# Side-chain substitutions in a minibinder against a Bacillota peptidase-domain protein

The site on this Bacillota protein, which contains a peptidase S24/S26A/S26B/S26C domain, poses a mixed chemical problem. Its helices expose aliphatic and aromatic side chains, bordered by polar and positively charged groups. The 89-residue, four-helix binder must cover the nonpolar surface while accommodating that border.

Target sequence: MQIKNTSINDLYPVIAQLLENQDVKLIIKGNSMYPLLRSNVDSVVLTKKNKIKKYDVLFYKRENGEYIIHRLIGKKDNAFSMAGDFETELEYPIYEHQVIAVIRSFYRGKKHISCSNLLYKAYSFLWVMLFPNRSLIIAAIKKARYALQNKRWKLL

Starting binder: MKKEKKEEKILKKVIKKIKKQKRKLLKKGNPKAFDIYVLLLLAGALESMDDGKSVDKLKKIVIKTGKLLSKGDKKVIEIVIKMVKRLEN

The predicted pose of the binder on its target:
Amino acid sequence: MQIKNTSINDLYPVIAQLLENQDVKLIIKGNSMYPLLRSNVDSVVLTKKNKIKKYDVLFYKRENGEYIIHRLIGKKDNAFSMAGDFETELEYPIYEHQVIAVIRSFYRGKKHISCSNLLYKAYSFLWVMLFPNRSLIIAAIKKARYALQNKRWKLL
Amino acid sequence: MKKEKKEEKILKKVIKKIKKQKRKLLKKGNPKAFDIYVLLLLAGALESMDDGKSVDKLKKIVIKTGKLLSKGDKKVIEIVIKMVKRLEN
Repeated sequence: MQIKNTSINDLYPVIAQLLENQDVKLIIKGNSMYPLLRSNVDSVVLTKKNKIKKYDVLFYKRENGEYIIHRLIGKKDNAFSMAGDFETELEYPIYEHQVIAVIRSFYRGKKHISCSNLLYKAYSFLWVMLFPNRSLIIAAIKKARYALQNKRWKLL
Repeated sequence: MKKEKKEEKILKKVIKKIKKQKRKLLKKGNPKAFDIYVLLLLAGALESMDDGKSVDKLKKIVIKTGKLLSKGDKKVIEIVIKMVKRLEN
């Protein structure tokens, strides 16, 4: 069933319009921002683009029309390199005019966390600093998730 | 503004300690140990955010995680499983 993907794409132009006058809260769909944001559990609060900082999570539109929420990794030749927290490859170029909003805060379940929170800032800097090491780290996470879901960890 | 500058100093100190630990683990010739160390720090940071803890807690996690990693592979695997369990909740 692909209802949620279709529903999100239909709503994003409306969300961009709403952001002119208000912040918008969205439930995260998909795993690309894991482990920070868990699919169907966690939410983000989008605010209209103002000032883009290292290593903000941005709401932007790809050239193919897809709307994406991923992290700013770096900047080169006046364009952004982007990646989800659970991804190992950079998306480049993404231009500033494609950016619609910045995440100002998020919910981990019911816990509301501001992007100005120092632990979050530490997380974001650490996770970007580790971008070259991500493939091994993500593989370890996936292996542990698989073991938990299949209850095989009981053999320890 | 005073609060922001104090918090930035703490963050810089934490990053510096993590960089020191990277060099230490690479000297021992186990580059996978650093990746696991960082995963433990990330999970500790997320858990601390969920619990509403301060950045001083992260400094303690940096130290504890380094000690834990030197105790052996079985302990590390158990901690990784526990962390993933927490992340799924």

All structures and binding effects are model predictions, and experiments might show otherwise. Each variant is made from, and compared with, the best design so far, called the incumbent. Substitutions always refer to the binder.

## 1. Leu46Asp

Leu46Asp lowers predicted affinity. Leu46, in binder helix 2, rests against target Pro35, Leu36, Arg108 and Tyr123, whereas the variant has no reliable placement. Despite the nearby arginine, burying a carboxylate in these largely nonpolar surroundings is probably costly. The starting design remains the incumbent.

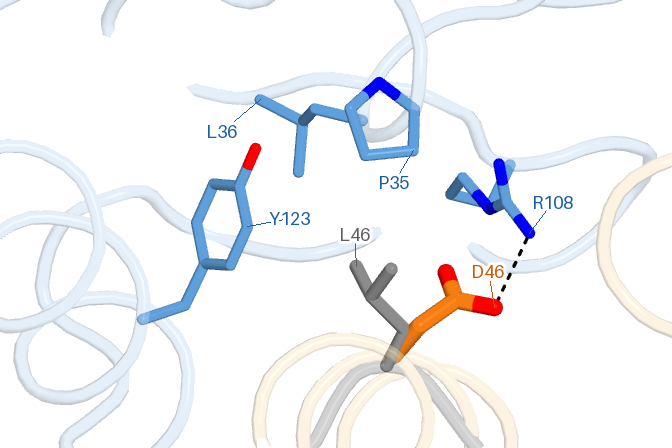
Leu46Asp, with the old side chain in gray, the new one in orange, and target Pro35, Leu36, Arg108 and Tyr123 in blue. Here and below, any dashes link polar atoms that lie close in one sampled model; the description keeps to bonds found in a majority of the models.

## 2. Gly52Leu + Lys53His

With Gly52Leu + Lys53His, the complex is expected to be less stable. The original loop residues only graze target Lys111 and Leu119, respectively, and the variant's binding mode is uncertain. Losing glycine may strain the turn, although the two effects cannot be separated. Neither substitution is kept.

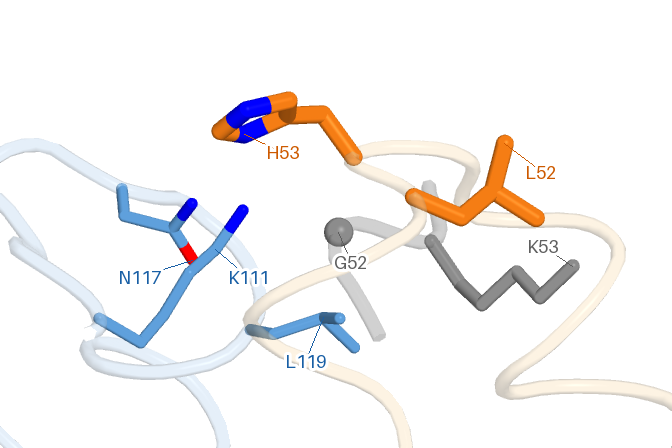
Gly52Leu + Lys53His, laid onto the earlier design's pose, near target Lys111, Asn117 and Leu119.

## 3. Lys22Arg + Ile77Lys

Lys22Arg + Ile77Lys is predicted to benefit binding. Neither original residue contacts the target consistently. Arg22, in helix 1, now brushes target Met129, while Lys77, in helix 4, still has no regular partner. Binder Asp35 loses its hydrogen bond to target Asn133, and binder Glu88 its packing against target Arg145, so the contacts leave the gain unexplained. The variant becomes the incumbent.

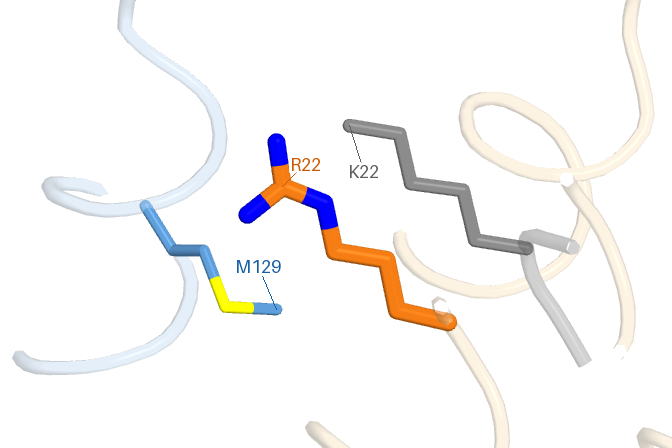
Lys22Arg beside target Met129.

## 4. Phe34Leu + Asp50Glu + Lys60Glu + Leu87His

Phe34Leu + Asp50Glu + Lys60Glu + Leu87His gives an inferior predicted binder, with no dependable bound structure. In the incumbent, Phe34 lies against target Asn133, Asp50 forms a salt bridge with target Arg108, and Lys60 has no lasting contact. Leu87 packs against target Tyr34, Pro35 and Arg38, where a more polar histidine may fit poorly. No single cause is isolated, and the set is dropped.

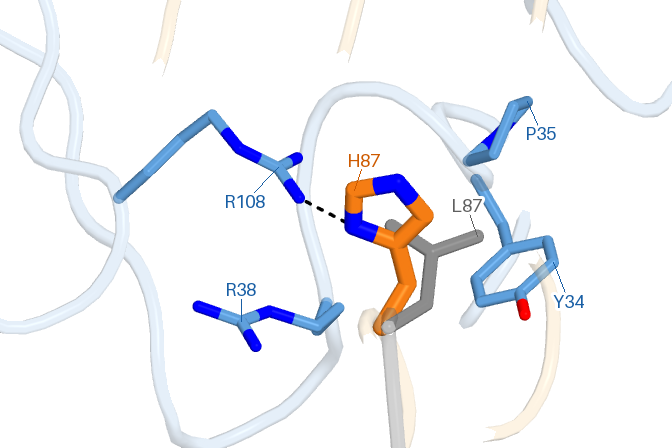
Leu87His with target Tyr34, Pro35, Arg38 and Arg108.

## 5. Asp50Glu + Val84Leu

Computed affinity falls with Asp50Glu + Val84Leu, and the variant cannot be placed reliably. Val84, in helix 4, sits among target Ile141, Ala144, Arg145 and Leu148. Leucine might crowd that space, but the salt-bridging residue at position 50 also changes. The incumbent stands.

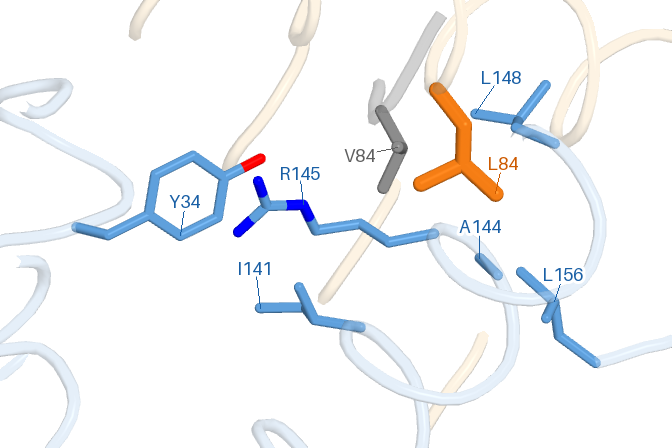
Val84Leu near target Ile141, Ala144, Arg145 and Leu148.

## 6. Asp50Glu

Given Asp50Glu alone, the modelled complex is much less stable and its geometry uncertain. Glutamate preserves the charge that pairs with target Arg108 but adds a methylene group, suggesting that length or flexibility matters here. This substitution could account for the two preceding losses. Asp50 stays.

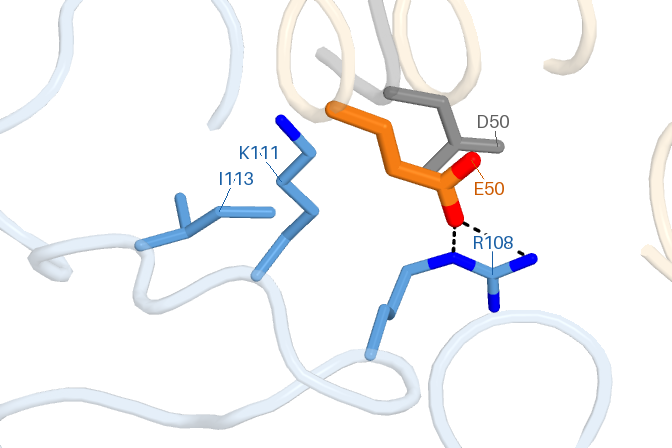
Asp50Glu with target Arg108, Lys111 and Ile113.

## 7. Lys19Glu + Leu39Tyr + Met49Leu + Arg86Met

Lys19Glu + Leu39Tyr + Met49Leu + Arg86Met is predicted to be highly detrimental, leaving no well-defined complex. In the incumbent, Lys19 has no consistent partner, Leu39 meets target Ile137, and Arg86 skims target Arg38. Met49 nestles among target Ile113, Leu119, Tyr120 and Tyr123, which may suit its flexible chain better than branched leucine. The cause is unresolved, and the variant is discarded.

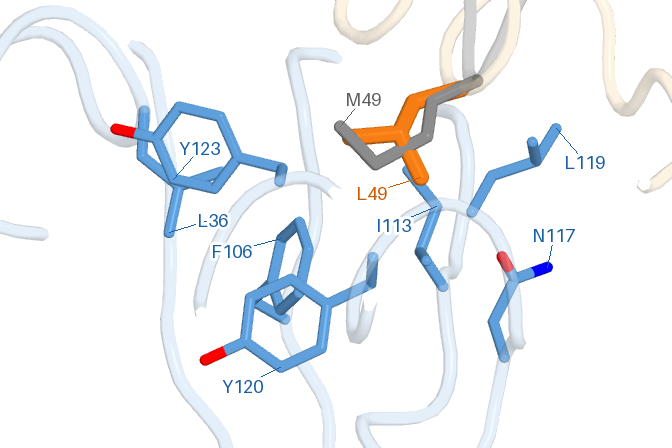
Met49Leu among target residues including Ile113, Leu119, Tyr120 and Tyr123.

## 8. Ile15Met + Ile81Leu

With Ile15Met + Ile81Leu installed, the design is a superior predicted binder. Met15, in helix 1, retains isoleucine's contact with target Phe125. In helix 4, a marginal approach to target Ala144 and Leu148 gives way to Leu81 packing against Leu148 and Trp153. Binder Asp35 also settles against target Asn133. Better nonpolar coverage may explain the gain, although neither substitution is isolated. Both are carried forward.

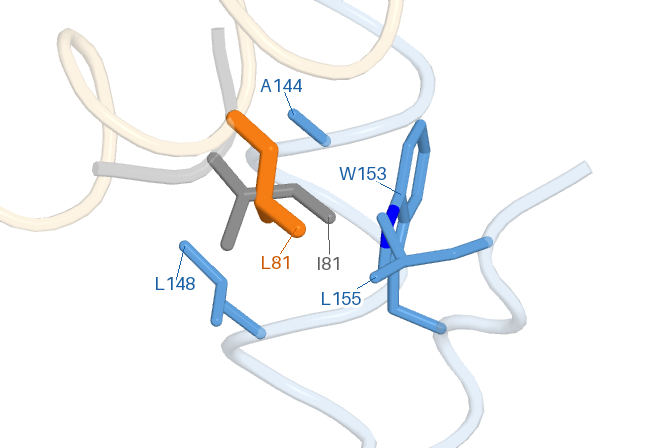
Ile81Leu with target Ala144, Leu148, Trp153 and Leu155.

## 9. Asp50Glu

On the new incumbent, Asp50Glu sharply reduces predicted affinity. Glu50 keeps the salt bridge to target Arg108, packs against that residue and adds a backbone hydrogen bond with target Lys111. These contacts do not explain the loss, and they show that a richer contact pattern need not mean a better design. Aspartate is retained.

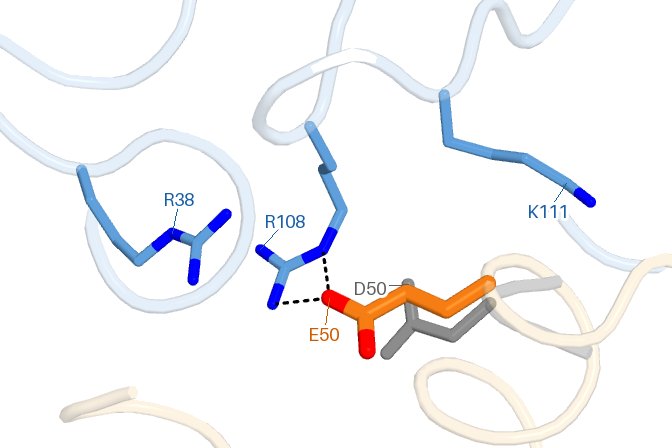
Asp50Glu with target Arg38, Arg108 and Lys111.

## 10. Leu11Ile + Ile18Lys + Leu39Gln + Lys53Glu

Leu11Ile + Ile18Lys + Leu39Gln + Lys53Glu is expected to destabilize the complex greatly, and no credible binding mode emerges. In the incumbent, Leu11 covers target Leu118 and Ala122, and Ile18 covers target Leu126 and Met129. Leu39 and Lys53 lightly touch target Ile137 and Leu119, respectively. Placing a charge at position 18 against nonpolar side chains is one plausible cause. None is kept.

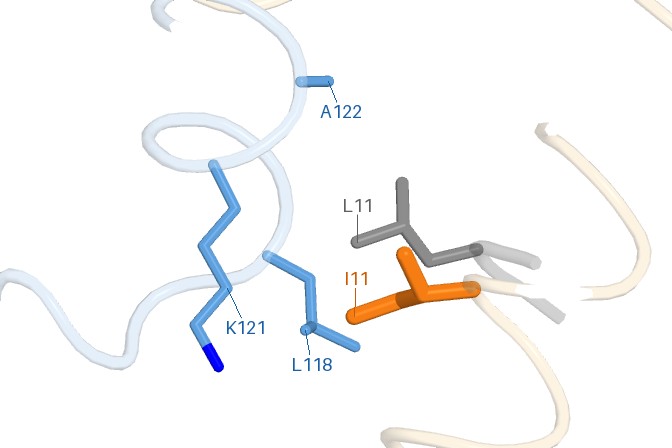
Leu11Ile, with the variant laid onto the earlier design's pose, near target Leu118, Lys121 and Ala122.

## 11. Pro31Lys + Val55Ile + Leu58Tyr + Glu88Phe

Pro31Lys + Val55Ile + Leu58Tyr + Glu88Phe is beneficial for modelled binding. Position 31 remains without a steady partner. In helix 3, Ile55 extends valine's coverage of target Leu118 to Leu119, and Tyr58 packs against Leu119 where leucine only grazed it. Near the binder's C-terminus, Phe88 trades a hydrogen bond to target Tyr34 and a salt bridge to target Arg145 for packing against Tyr34 and Ile141.

Other contacts shift, including a new hydrogen bond from binder Arg22 to target Asn133. Added nonpolar burial may outweigh the lost polar pairs, but credit belongs to the set, which becomes the incumbent.

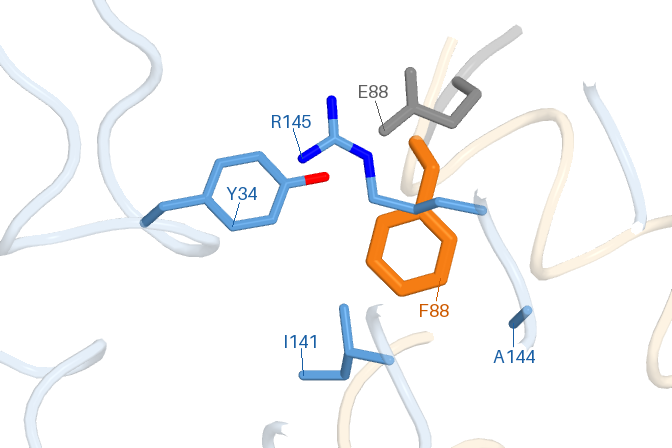
Glu88Phe with target Tyr34, Ile141, Ala144 and Arg145.

## 12. Gly52Ala + Lys77Arg

Carrying Gly52Ala + Lys77Arg, the design is predicted to be a far poorer binder. The faint contacts of Gly52 with target Lys111 and of Lys77 with target Trp153 disappear, and binder Phe88 no longer packs against target Tyr34. These shifts seem small for such a loss. A backbone preference for glycine would fit both this result and variant 2, but is not tested alone. The incumbent is unchanged.

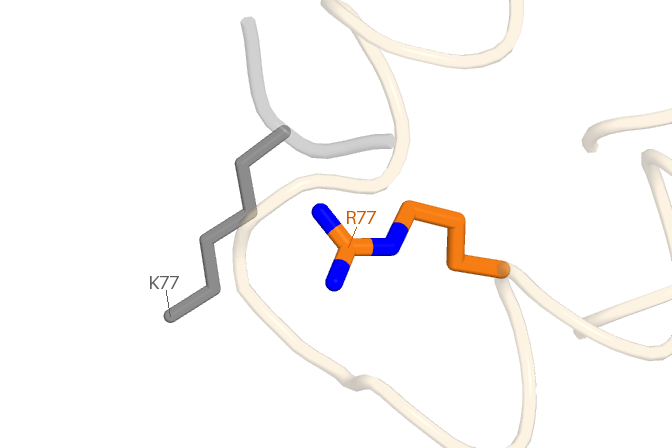
Lys77Arg, with the old binder laid onto the new pose and no target residue close enough to draw.

## 13. Leu41Tyr + Ser48Arg

Predicted affinity drops steeply with Leu41Tyr + Ser48Arg, both in helix 2. Tyr41 packs against target Leu126 more fully than leucine does, and Arg48, like serine, meets target Leu119. The contacts offer no clear explanation, though bulkier polar groups may be awkward against these leucines. The pair is set aside.

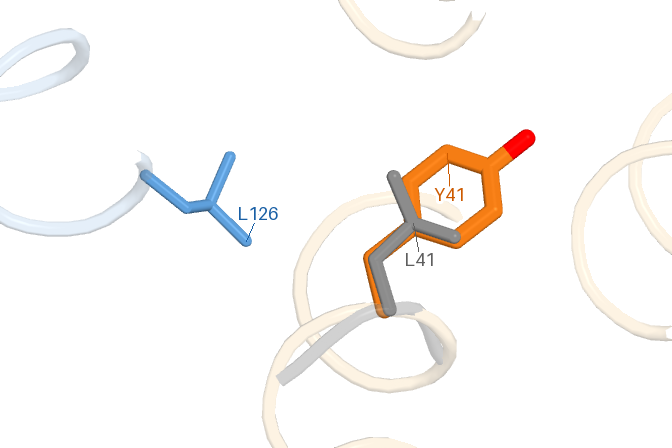
Leu41Tyr beside target Leu126.

## 14. Leu81Val

With Leu81Val, the complex is expected to be about as stable as before. Valine preserves the contact with target Trp153, although binder Met15 loses its packing against target Met129. The position appears to tolerate a smaller aliphatic group. Without a gain, Leu81 stays.

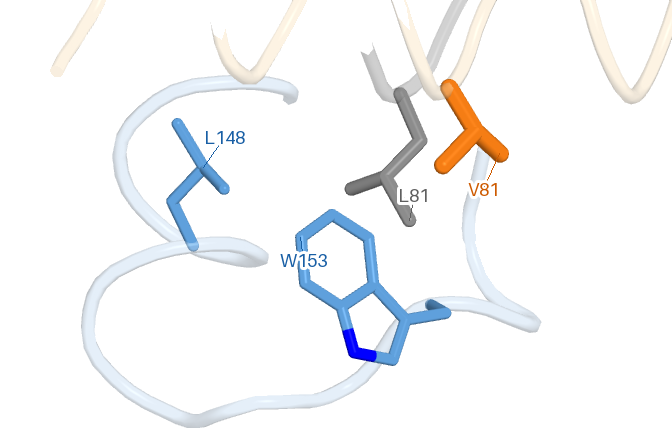
Leu81Val near target Leu148 and Trp153.

## 15. Lys19Glu + Leu39Tyr + Ser48Gly + Asp50Asn

Lys19Glu + Leu39Tyr + Ser48Gly + Asp50Asn is predicted to harm binding severely. Glu19 keeps lysine's contact with target Met129, but Tyr39 merely brushes target Ile141, where leucine packs against both Ala140 and Ile141. Gly48 and binder Ile55 loosen their hold on target Leu119, and neutral Asn50 reduces the salt bridge with target Arg108 to a hydrogen bond. Weaker packing and lost charge pairing may both contribute. The incumbent remains.

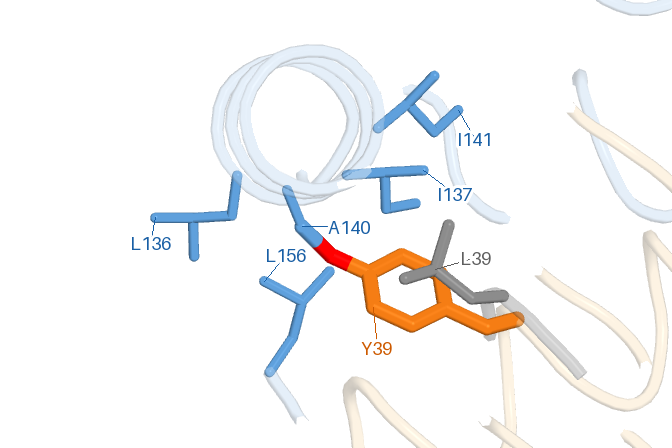
Leu39Tyr with target Leu136, Ile137, Ala140 and Ile141.

## 16. Asp35Ile

With Asp35Ile installed, the design is a far superior predicted binder. In helix 2, Asp35 lies against target Ala140 without a hydrogen bond or salt bridge, whereas Ile35 packs against target Leu136. Removing an unpaired charge from this nonpolar surface probably lowers the cost of shedding water. Among other shifts, binder Met15 moves from target Met129 to Ala122, and binder Lys85 gains contact with target Trp153. This variant becomes the incumbent.

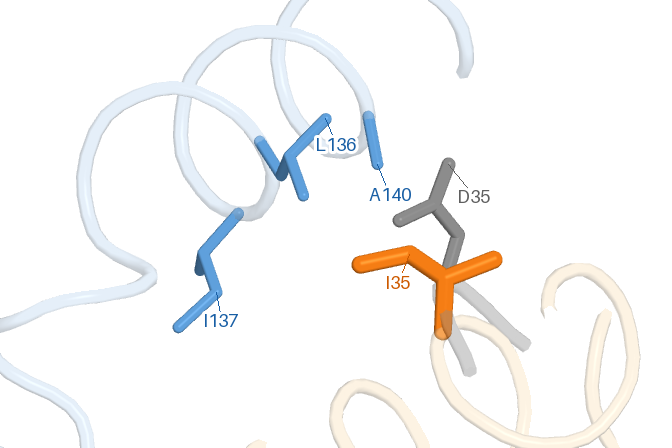
Asp35Ile with target Leu136, Ile137 and Ala140.

## 17. Ala45Val

Ala45Val leaves computed affinity about the same. Valine, in helix 2, keeps alanine's contact with target Tyr123 and also reaches target Leu119. Gains and losses elsewhere may cancel: binder Phe34 meets target Leu130, for example, while binder Leu41 loses its packing against target Leu126. Alanine is kept.

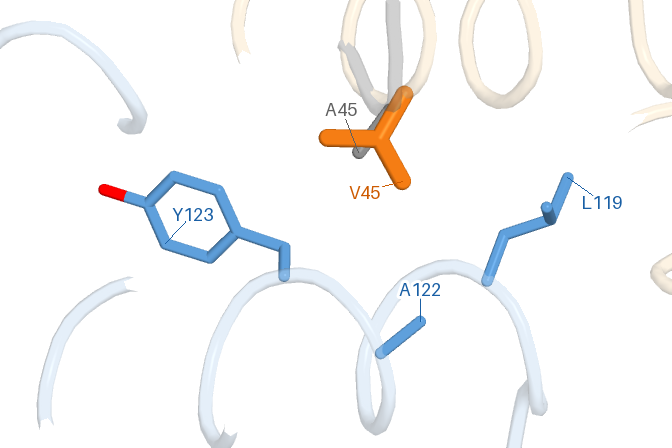
Ala45Val with target Leu119, Ala122 and Tyr123.

## What the target favors

The best design is variant 16, which combines Ile15Met, Lys22Arg, Pro31Lys, Asp35Ile, Val55Ile, Leu58Tyr, Ile77Lys, Ile81Leu and Glu88Phe. It is predicted to bind far better than the starting design, with a confidently modelled interface.

Final binder: MKKEKKEEKILKKVMKKIKKQRRKLLKKGNKKAFIIYVLLLLAGALESMDDGKSIDKYKKIVIKTGKLLSKGDKKVKEIVLKMVKRLFN

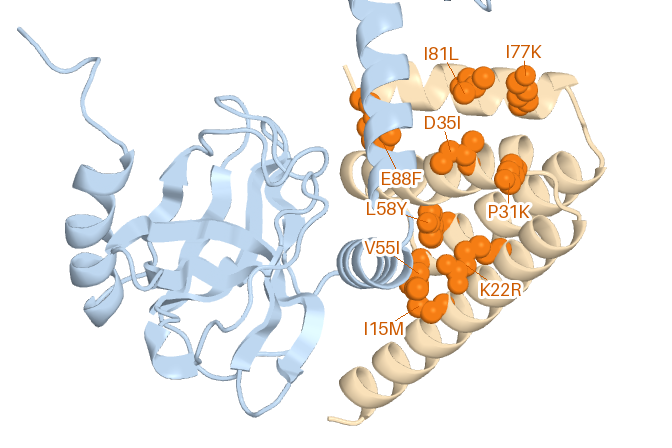
The final complex, with the target in pale blue, the binder in pale orange and side chains that differ from the start as orange spheres.

The predictions favor broad nonpolar coverage. Binder Leu11, Met15 and Ile18 follow the target helix bearing Ala122, Phe125 and Leu126, while binder Leu42, Leu46 and Met49 surround target Tyr123. An aliphatic residue at binder position 35, facing target Leu136, gives the clearest individual gain. Binder Ile55 and Tyr58 on target Leu119, and binder Phe88 on target Pro35 and Ile141, are supported only as part of a group. Binder position 81 accepts leucine or valine against target Trp153, and position 45 accepts alanine or valine.

At the charged border, the predictions favor aspartate at binder position 50, paired with target Arg108. They argue against glutamate there and against aspartate at binder positions 35 and 46. More tentatively, since these changes occur only in combinations, they disfavor replacing binder Gly52 or Leu39, putting a charge at position 18, or placing bulky polar side chains at positions 41 and 48.